Antibody substitutions against a Rhizobium transmembrane protein

Target, a transmembrane protein from Rhizobium (possibly one domain): MRNILSSVGAAALLLSAVNSYAADLPAGAKKVTMEEFKAFADGKHVKVEILDLEKPLTADLVWSWKKGTITGKADVGGKMIDVKTKLTFRGDKACSNGKGEKPNCHFIYIDGDKFYEVRDDMKVHAISTVG

Starting Fv, with heavy (HC) and light (LC) chains each numbered sequentially: VH: QVQLVQSGAEVKKPGASVKVSCKASGYTFTKYNMEWVRQAPRQGLEWMGEIVPKKDNTRLNQKFKDRVTMTRDTSTSTVYMELSSLRSEDTAVYYCARGDKRYGMIYWGQGTLVTVSS VL: DIVMTQTPLSLSVTPGQPASISCRSSQSLPYYFVSNLIYWYLHKPGQPPQLLIYEASKRLSGVPDRFSGSGSGTDFTLKISRVEAEDVGVYYCMQFLQWPDTFGGGTKVEIK

In silico complex, binder last:
Amino acid sequence: MRNILSSVGAAALLLSAVNSYAADLPAGAKKVTMEEFKAFADGKHVKVEILDLEKPLTADLVWSWKKGTITGKADVGGKMIDVKTKLTFRGDKACSNGKGEKPNCHFIYIDGDKFYEVRDDMKVHAISTVG
Amino acid sequence: QVQLVQSGAEVKKPGASVKVSCKASGYTFTKYNMEWVRQAPRQGLEWMGEIVPKKDNTRLNQKFKDRVTMTRDTSTSTVYMELSSLRSEDTAVYYCARGDKRYGMIYWGQGTLVTVSS
Amino acid sequence: DIVMTQTPLSLSVTPGQPASISCRSSQSLPYYFVSNLIYWYLHKPGQPPQLLIYEASKRLSGVPDRFSGSGSGTDFTLKISRVEAEDVGVYYCMQFLQWPDTFGGGTKVEIK
């Protein structure tokens, strides 16, 4: 059974998936405010999968509103790196960037123990499981 | 101490294949990936791909995908890189390098010169 | 593929003087919480490449402190504060964010 993302022409949707490593947003996921996101995730350890990069990228991170940071460790194609980025907000988007970089901002959706960073095109950038 | 010892230099004709070996010692062979990098004369370094010895799976530079095969033998702690349909531009020194989770490619073999000439 | 462009192609340096090598990527390498996956190697004649700097700015243990790395986004720099005879060789940057891993074209450092 194909993904229901093909609510329109299947060829176009399949070609989009071939050129981008992204997962569908679950039907039950709900968009949240930044206040709701803080209540859900602040200070908690999360296990992250990045879905729109060809190399496997996973991480163990802490989102800290108090410190204004996202910190932890990531595994990029089998290599471990330290993560330290600035956490900021623009409207209903959560944003992050490393030193000297432009903010990368996403809508936040929540379903169960997971939150989803969602791009403007509604593709999922990352899945985080709150542990 | 970690050591990577490669097979000796080879001379091949266009259209032939070459198989370079890289024998590892001084560490748990299946714990680390093995990378292959080459350098043609007067050229820079070029990543060819990697093999995950524990799972025997590979990630290959698409430039070489149909011509390169990487294999391993866990009983001898040896990785092999085979390049087929050789061309003169494949003349290069071929290196194996052990991947490290934190530092990338830190331990390198001594290199194997492959010369492709008519 | 991410293209890594190094400048200059070669440097001729008086011993004890500084050297600076630039590496520019064709697209931004930092990816919001994944920082600067840039590695610097020195390749001396008759030896395999050796790692100097990992993650743009972190010096491998045993590498002299005259070597430093910096930069972010698309622009990265390796500096040698005082070049010594043992520093002669070809320097390469490498990115590890996307497959295929790619190296810069190299910068040859020589002593005047």

All structures and binding outcomes here are computational predictions, not measurements.

1. What does HC M105L + LC P30A + LC F33S do to the starting baseline? Result: Predicted binding is weaker. In the baseline, LC Phe33 sits among target Val48, Ile50, Leu57, Ala59, Leu61 and Val83, LC Pro30 meets target Glu101, and HC Met105 has no consistent contact. The variant cannot be placed reliably. Removing the ring from that hydrophobic patch is a plausible cause, though not an isolated one.

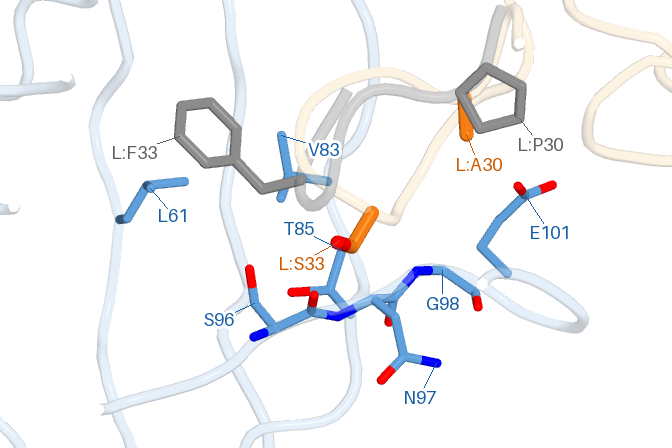
LC F33S and P30A are overlaid on the baseline pose near target Leu61, Val83 and Glu101, with old side chains gray, new ones orange and target residues blue. In every panel, a dashed line is a polar contact in that particular model; the description keeps to bonds found in a majority of the models.

2. How does HC R102W + LC K58Q + LC W99K fare? Result: It gives a predicted loss, with no dependable binding pose. HC Arg102 can no longer supply its salt bridge to target Asp82, which LC Lys58 also grazes in the baseline. LC Trp99 lies against target Lys55 and Pro56, so a lysine there might add charge repulsion.

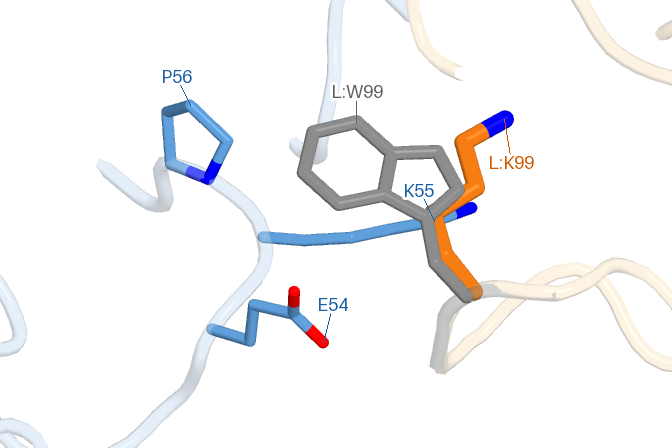
LC W99K is overlaid on the baseline pose beside target Glu54, Lys55 and Pro56.

3. Does HC R59F change anything? Result: Predicted binding is about the same. This CDR-H2 arginine only brushes target Glu54, and phenylalanine finds no lasting partner, so little appears to be at stake in this baseline.

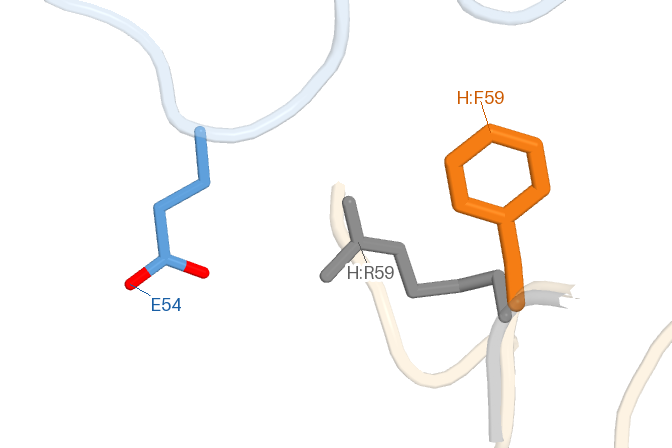
HC R59F is shown with target Glu54.

4. What follows from LC L97N? Result: A predicted loss follows. The CDR-L3 leucine lightly touches target Leu53 and Lys55, while the variant's placement is uncertain. Such faint contacts do not explain the outcome.

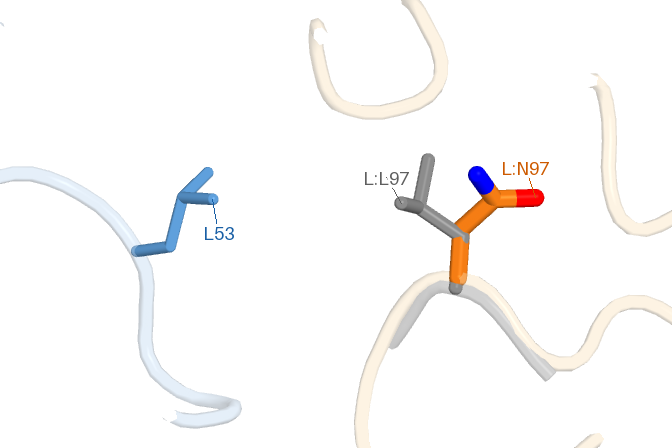
LC L97N appears beside target Leu53.

5. How does LC Y32S compare? Result: A large predicted gain makes this design the baseline. The CDR-L1 tyrosine rests against target Ile50 and His125 and hydrogen-bonds to Glu117, whereas serine hydrogen-bonds to His125. Its neighbours add contacts, LC Tyr31 with target Asp52 and LC Phe33 with target Trp63 and Ile70. A smaller side chain probably lets the loop settle better.

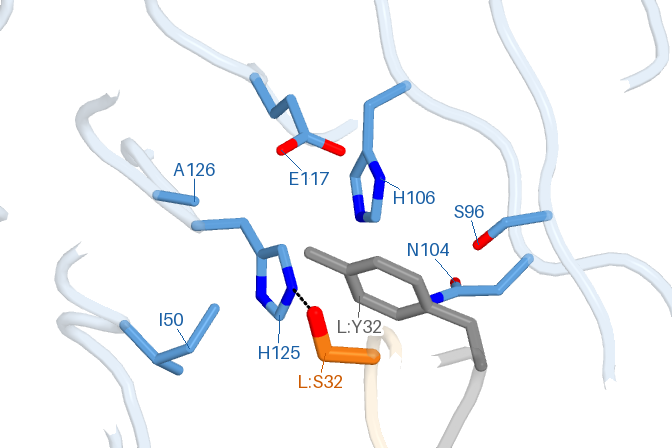
LC Y32S is drawn with target Ile50, Glu117 and His125.

6. What happens with LC Y31R + LC L97W? Result: Predicted binding is much weaker. LC Tyr31 hydrogen-bonds to the side chain and backbone of target Asp52 and lies against Leu53 and His125; arginine keeps only the His125 contact. LC Trp97 exchanges leucine's packing against target Leu53 for a glancing touch on Lys55. Either change could contribute.

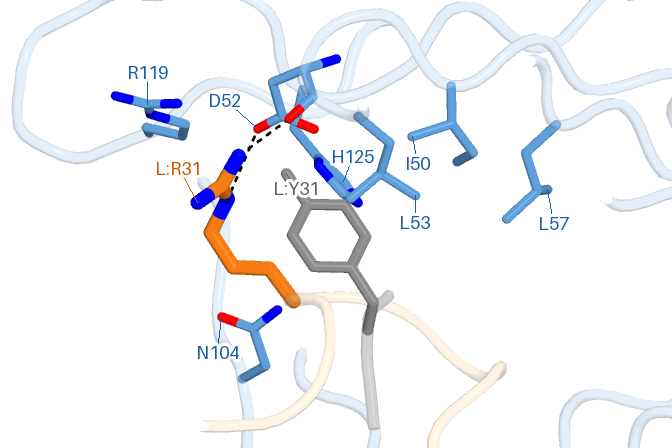
LC Y31R is shown among target Asp52, Leu53 and His125.

7. What is the effect of LC P30S + LC S32G + LC L60A? Result: Predicted binding is stronger, and all three substitutions enter the baseline. LC Ser30 hydrogen-bonds to target Glu101, which proline merely rests against. That may outweigh the bond to target His125 that LC Gly32 gives up. LC position 60 makes no consistent contact either way.

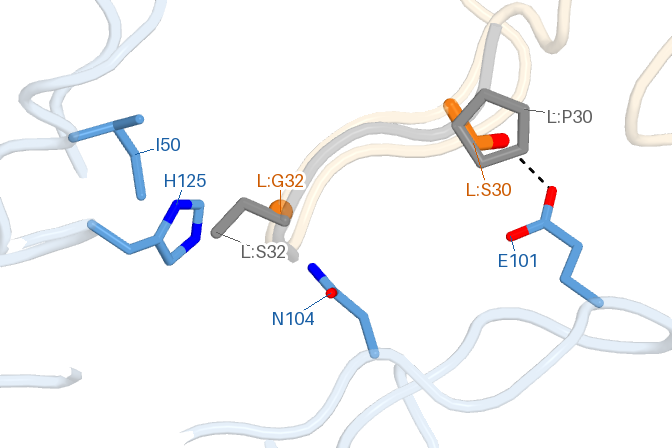
LC S32G and P30S appear with target Glu101, Asn104 and His125.

8. Where does HC E35W + LC F33I rank? Result: Predicted binding is essentially unchanged, and the baseline stays. HC Trp35 only grazes target Lys79, which glutamate holds in a salt bridge, although LC Tyr39 now meets that lysine. LC Ile33 retains target Leu61 and Val83 and adds Leu57, but loses Ile50, Trp63 and Ile70. This patch seems to tolerate another hydrophobic side chain.

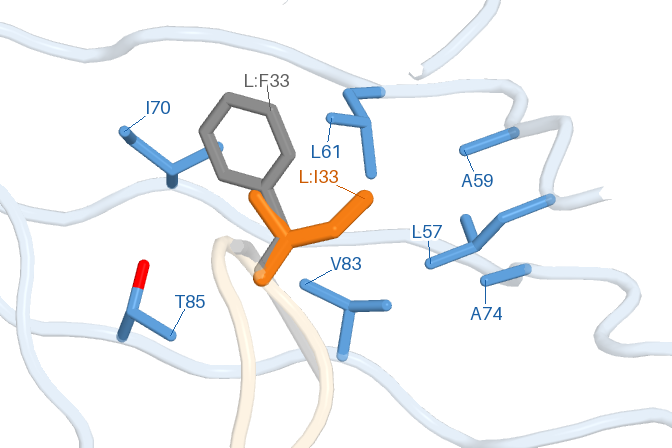
LC F33I is drawn with target Leu57, Leu61, Ile70 and Val83.

9. What does HC R102Y + LC S35T do? Result: There is no clear predicted change, so neither is kept. HC Tyr102 preserves packing with target Met80 while shedding both the salt bridge to Asp82 and the like-charge approach to Lys73, effects that may cancel. LC Thr35 loses serine's hydrogen bond to target Glu101, but the LC Gly73 backbone supplies one.

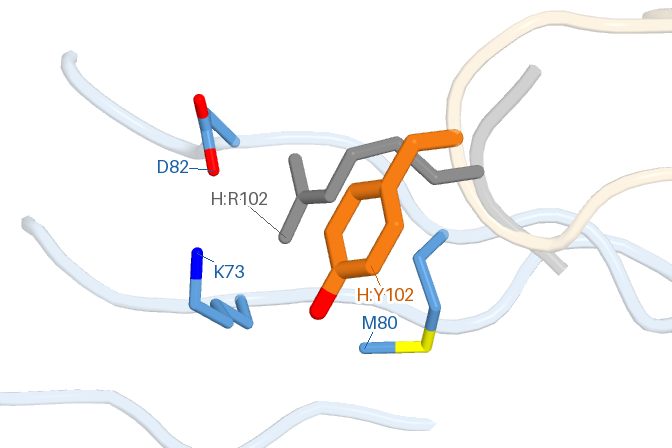
HC R102Y is shown beside target Lys73, Met80 and Asp82.

10. How does HC G99D + LC G32S perform? Result: It brings a predicted gain and becomes the baseline. Where glycine has no steady partner, HC Asp99 in CDR-H3 forms a salt bridge with target Lys79. LC Ser32 restores the hydrogen bond to target His125. Both may help, despite a lost backbone bond between HC Lys101 and target Met80.

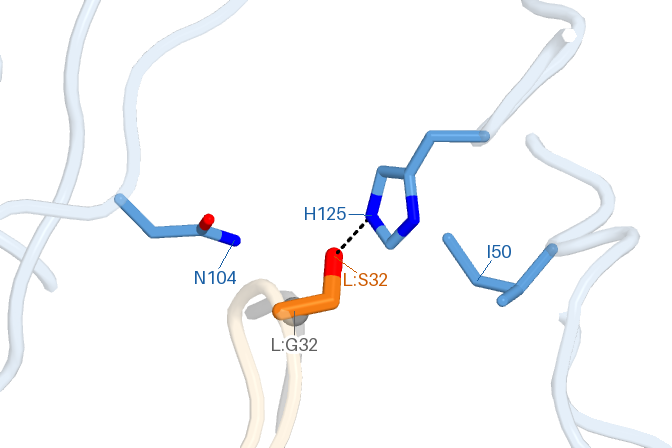
LC G32S appears with target Ile50, Asn104 and His125.

11. What comes of LC D101Y? Result: The predicted loss is large. The CDR-L3 aspartate forms a salt bridge with target Lys55. Tyrosine still touches and hydrogen-bonds to that lysine, suggesting that a bulky neutral partner is a poor replacement for a compact negative one.

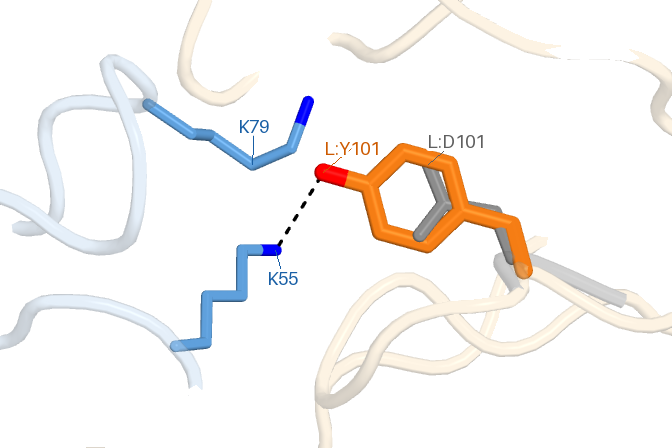
LC D101Y is drawn with target Lys55 and Lys79.

12. How does HC R102V + LC L97Y + LC W99E compare? Result: Predicted binding is far weaker, and no reliable pose emerges. In the baseline, HC Arg102 engages target Met80 and Asp82, LC Leu97 meets target Leu53, and LC Trp99 covers target Glu54, Lys55 and Pro56. Glutamate might repel target Glu54, but the three effects cannot be separated.

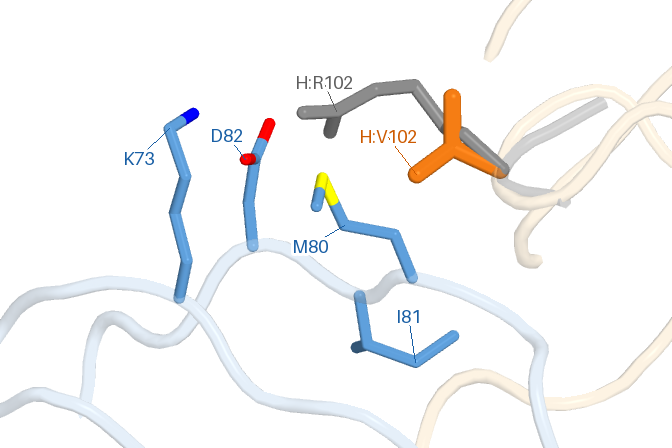
HC R102V is overlaid on the baseline pose near target Lys73, Met80 and Asp82.

13. What does LC S32Y do in this baseline? Result: It causes a large predicted loss. Tyrosine regains target Ile50 and the hydrogen bond to Glu117, but forfeits serine's bond to His125. The salt bridge from LC Lys58 to target Asp82 also disappears. As in design 5, the larger residue touches more yet apparently fits less well.

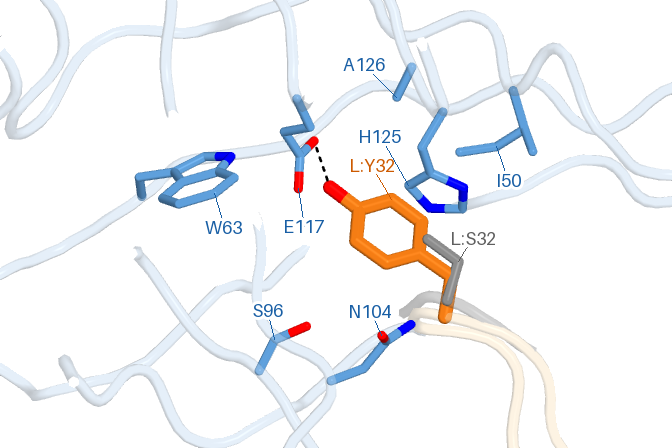
LC S32Y is shown among target Ile50, Glu117 and His125.

14. What happens with LC Y31F + LC S35G + LC F96W? Result: Predicted binding weakens sharply. Removing the hydroxyls at LC positions 31 and 35 eliminates hydrogen bonds to target Asp52 and Glu101, although LC Phe31 still packs broadly. LC Trp96 keeps the backbone bond to target Lys55 and trades Ile81 for Val76. The missing hydrogen bonds are a likely cause, though untested separately.

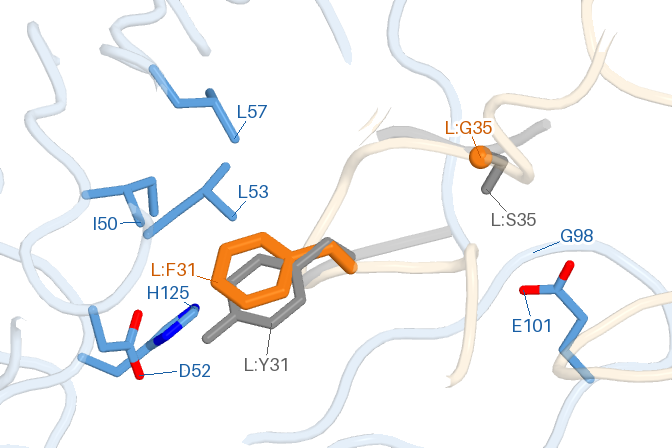
LC Y31F and S35G appear with target Asp52, Glu101 and His125.

15. How does LC Y39R + LC L97W + LC D101G fare? Result: A large predicted loss accompanies a different pose. LC Arg39 pairs with target Glu54, whereas tyrosine lies against Lys79. LC Trp97 only skims target Leu53 and its surroundings, and LC Gly101 loses the salt bridge to target Lys55. The new charge pair apparently does not compensate.

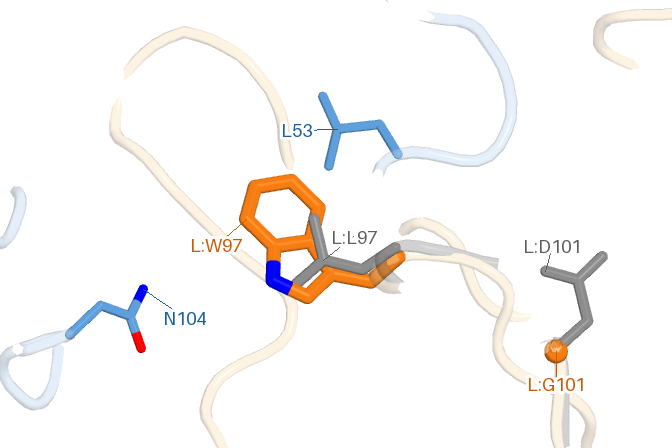
LC L97W and D101G are shown near target Leu53 and Asn104, with the old binder overlaid on the new pose.

16. What is the effect of LC D101T? Result: Predicted binding is weaker. Threonine makes no lasting contact, so the salt bridge to target Lys55 goes, as does that between LC Lys58 and target Asp82. Every replacement tried here removes the negative charge, which suggests that the charge matters.

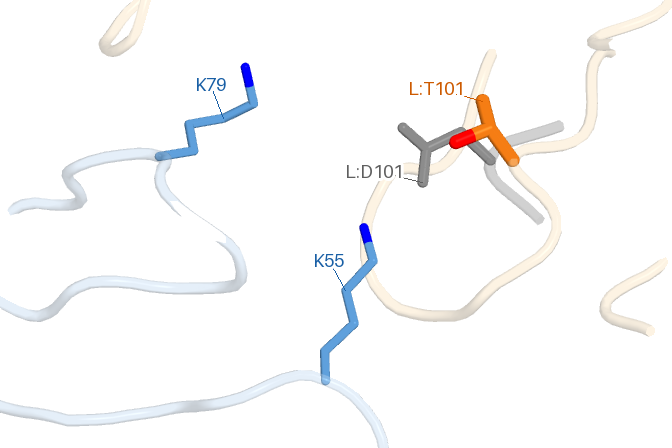
LC D101T is drawn beside target Lys55 and Lys79.

Design 10 is the best overall, with much stronger predicted binding than the start and a confidently modelled interface. It carries HC G99D + LC P30S + LC Y32S + LC L60A.

Final sequence: VH: QVQLVQSGAEVKKPGASVKVSCKASGYTFTKYNMEWVRQAPRQGLEWMGEIVPKKDNTRLNQKFKDRVTMTRDTSTSTVYMELSSLRSEDTAVYYCARDDKRYGMIYWGQGTLVTVSS VL: DIVMTQTPLSLSVTPGQPASISCRSSQSLSYSFVSNLIYWYLHKPGQPPQLLIYEASKRASGVPDRFSGSGSGTDFTLKISRVEAEDVGVYYCMQFLQWPDTFGGGTKVEIK

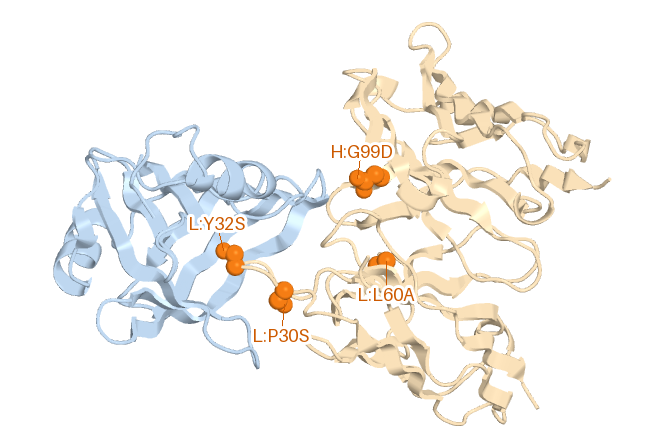
The whole final complex shows the target in pale blue, the binder in pale orange and side chains that differ from the start as orange spheres.

The predictions favor an interface led by CDR-L1. It needs a hydrophobic side chain at LC 33 for the patch around target Leu61 and Val83, with LC Val34 and Leu37 covering target Val76 and Ile81. Around them, the favored design uses hydroxyls: LC Tyr31 for target Asp52, LC Ser30 and Ser35 for target Glu101, and LC Ser32 for target His125.

Complementary charges complete the modelled site, with LC Asp101 facing target Lys55, HC Asp99 facing target Lys79, and LC Lys58 and the apparently more replaceable HC Arg102 facing target Asp82. Single substitutions argue most directly against tyrosine at LC 32, asparagine in place of LC Leu97, and neutral residues at LC 101. Combined substitutions suggest also avoiding serine at LC 33, loss of the LC Tyr31 hydroxyl, aromatic bulk at LC 97, and a charge in place of LC Trp99.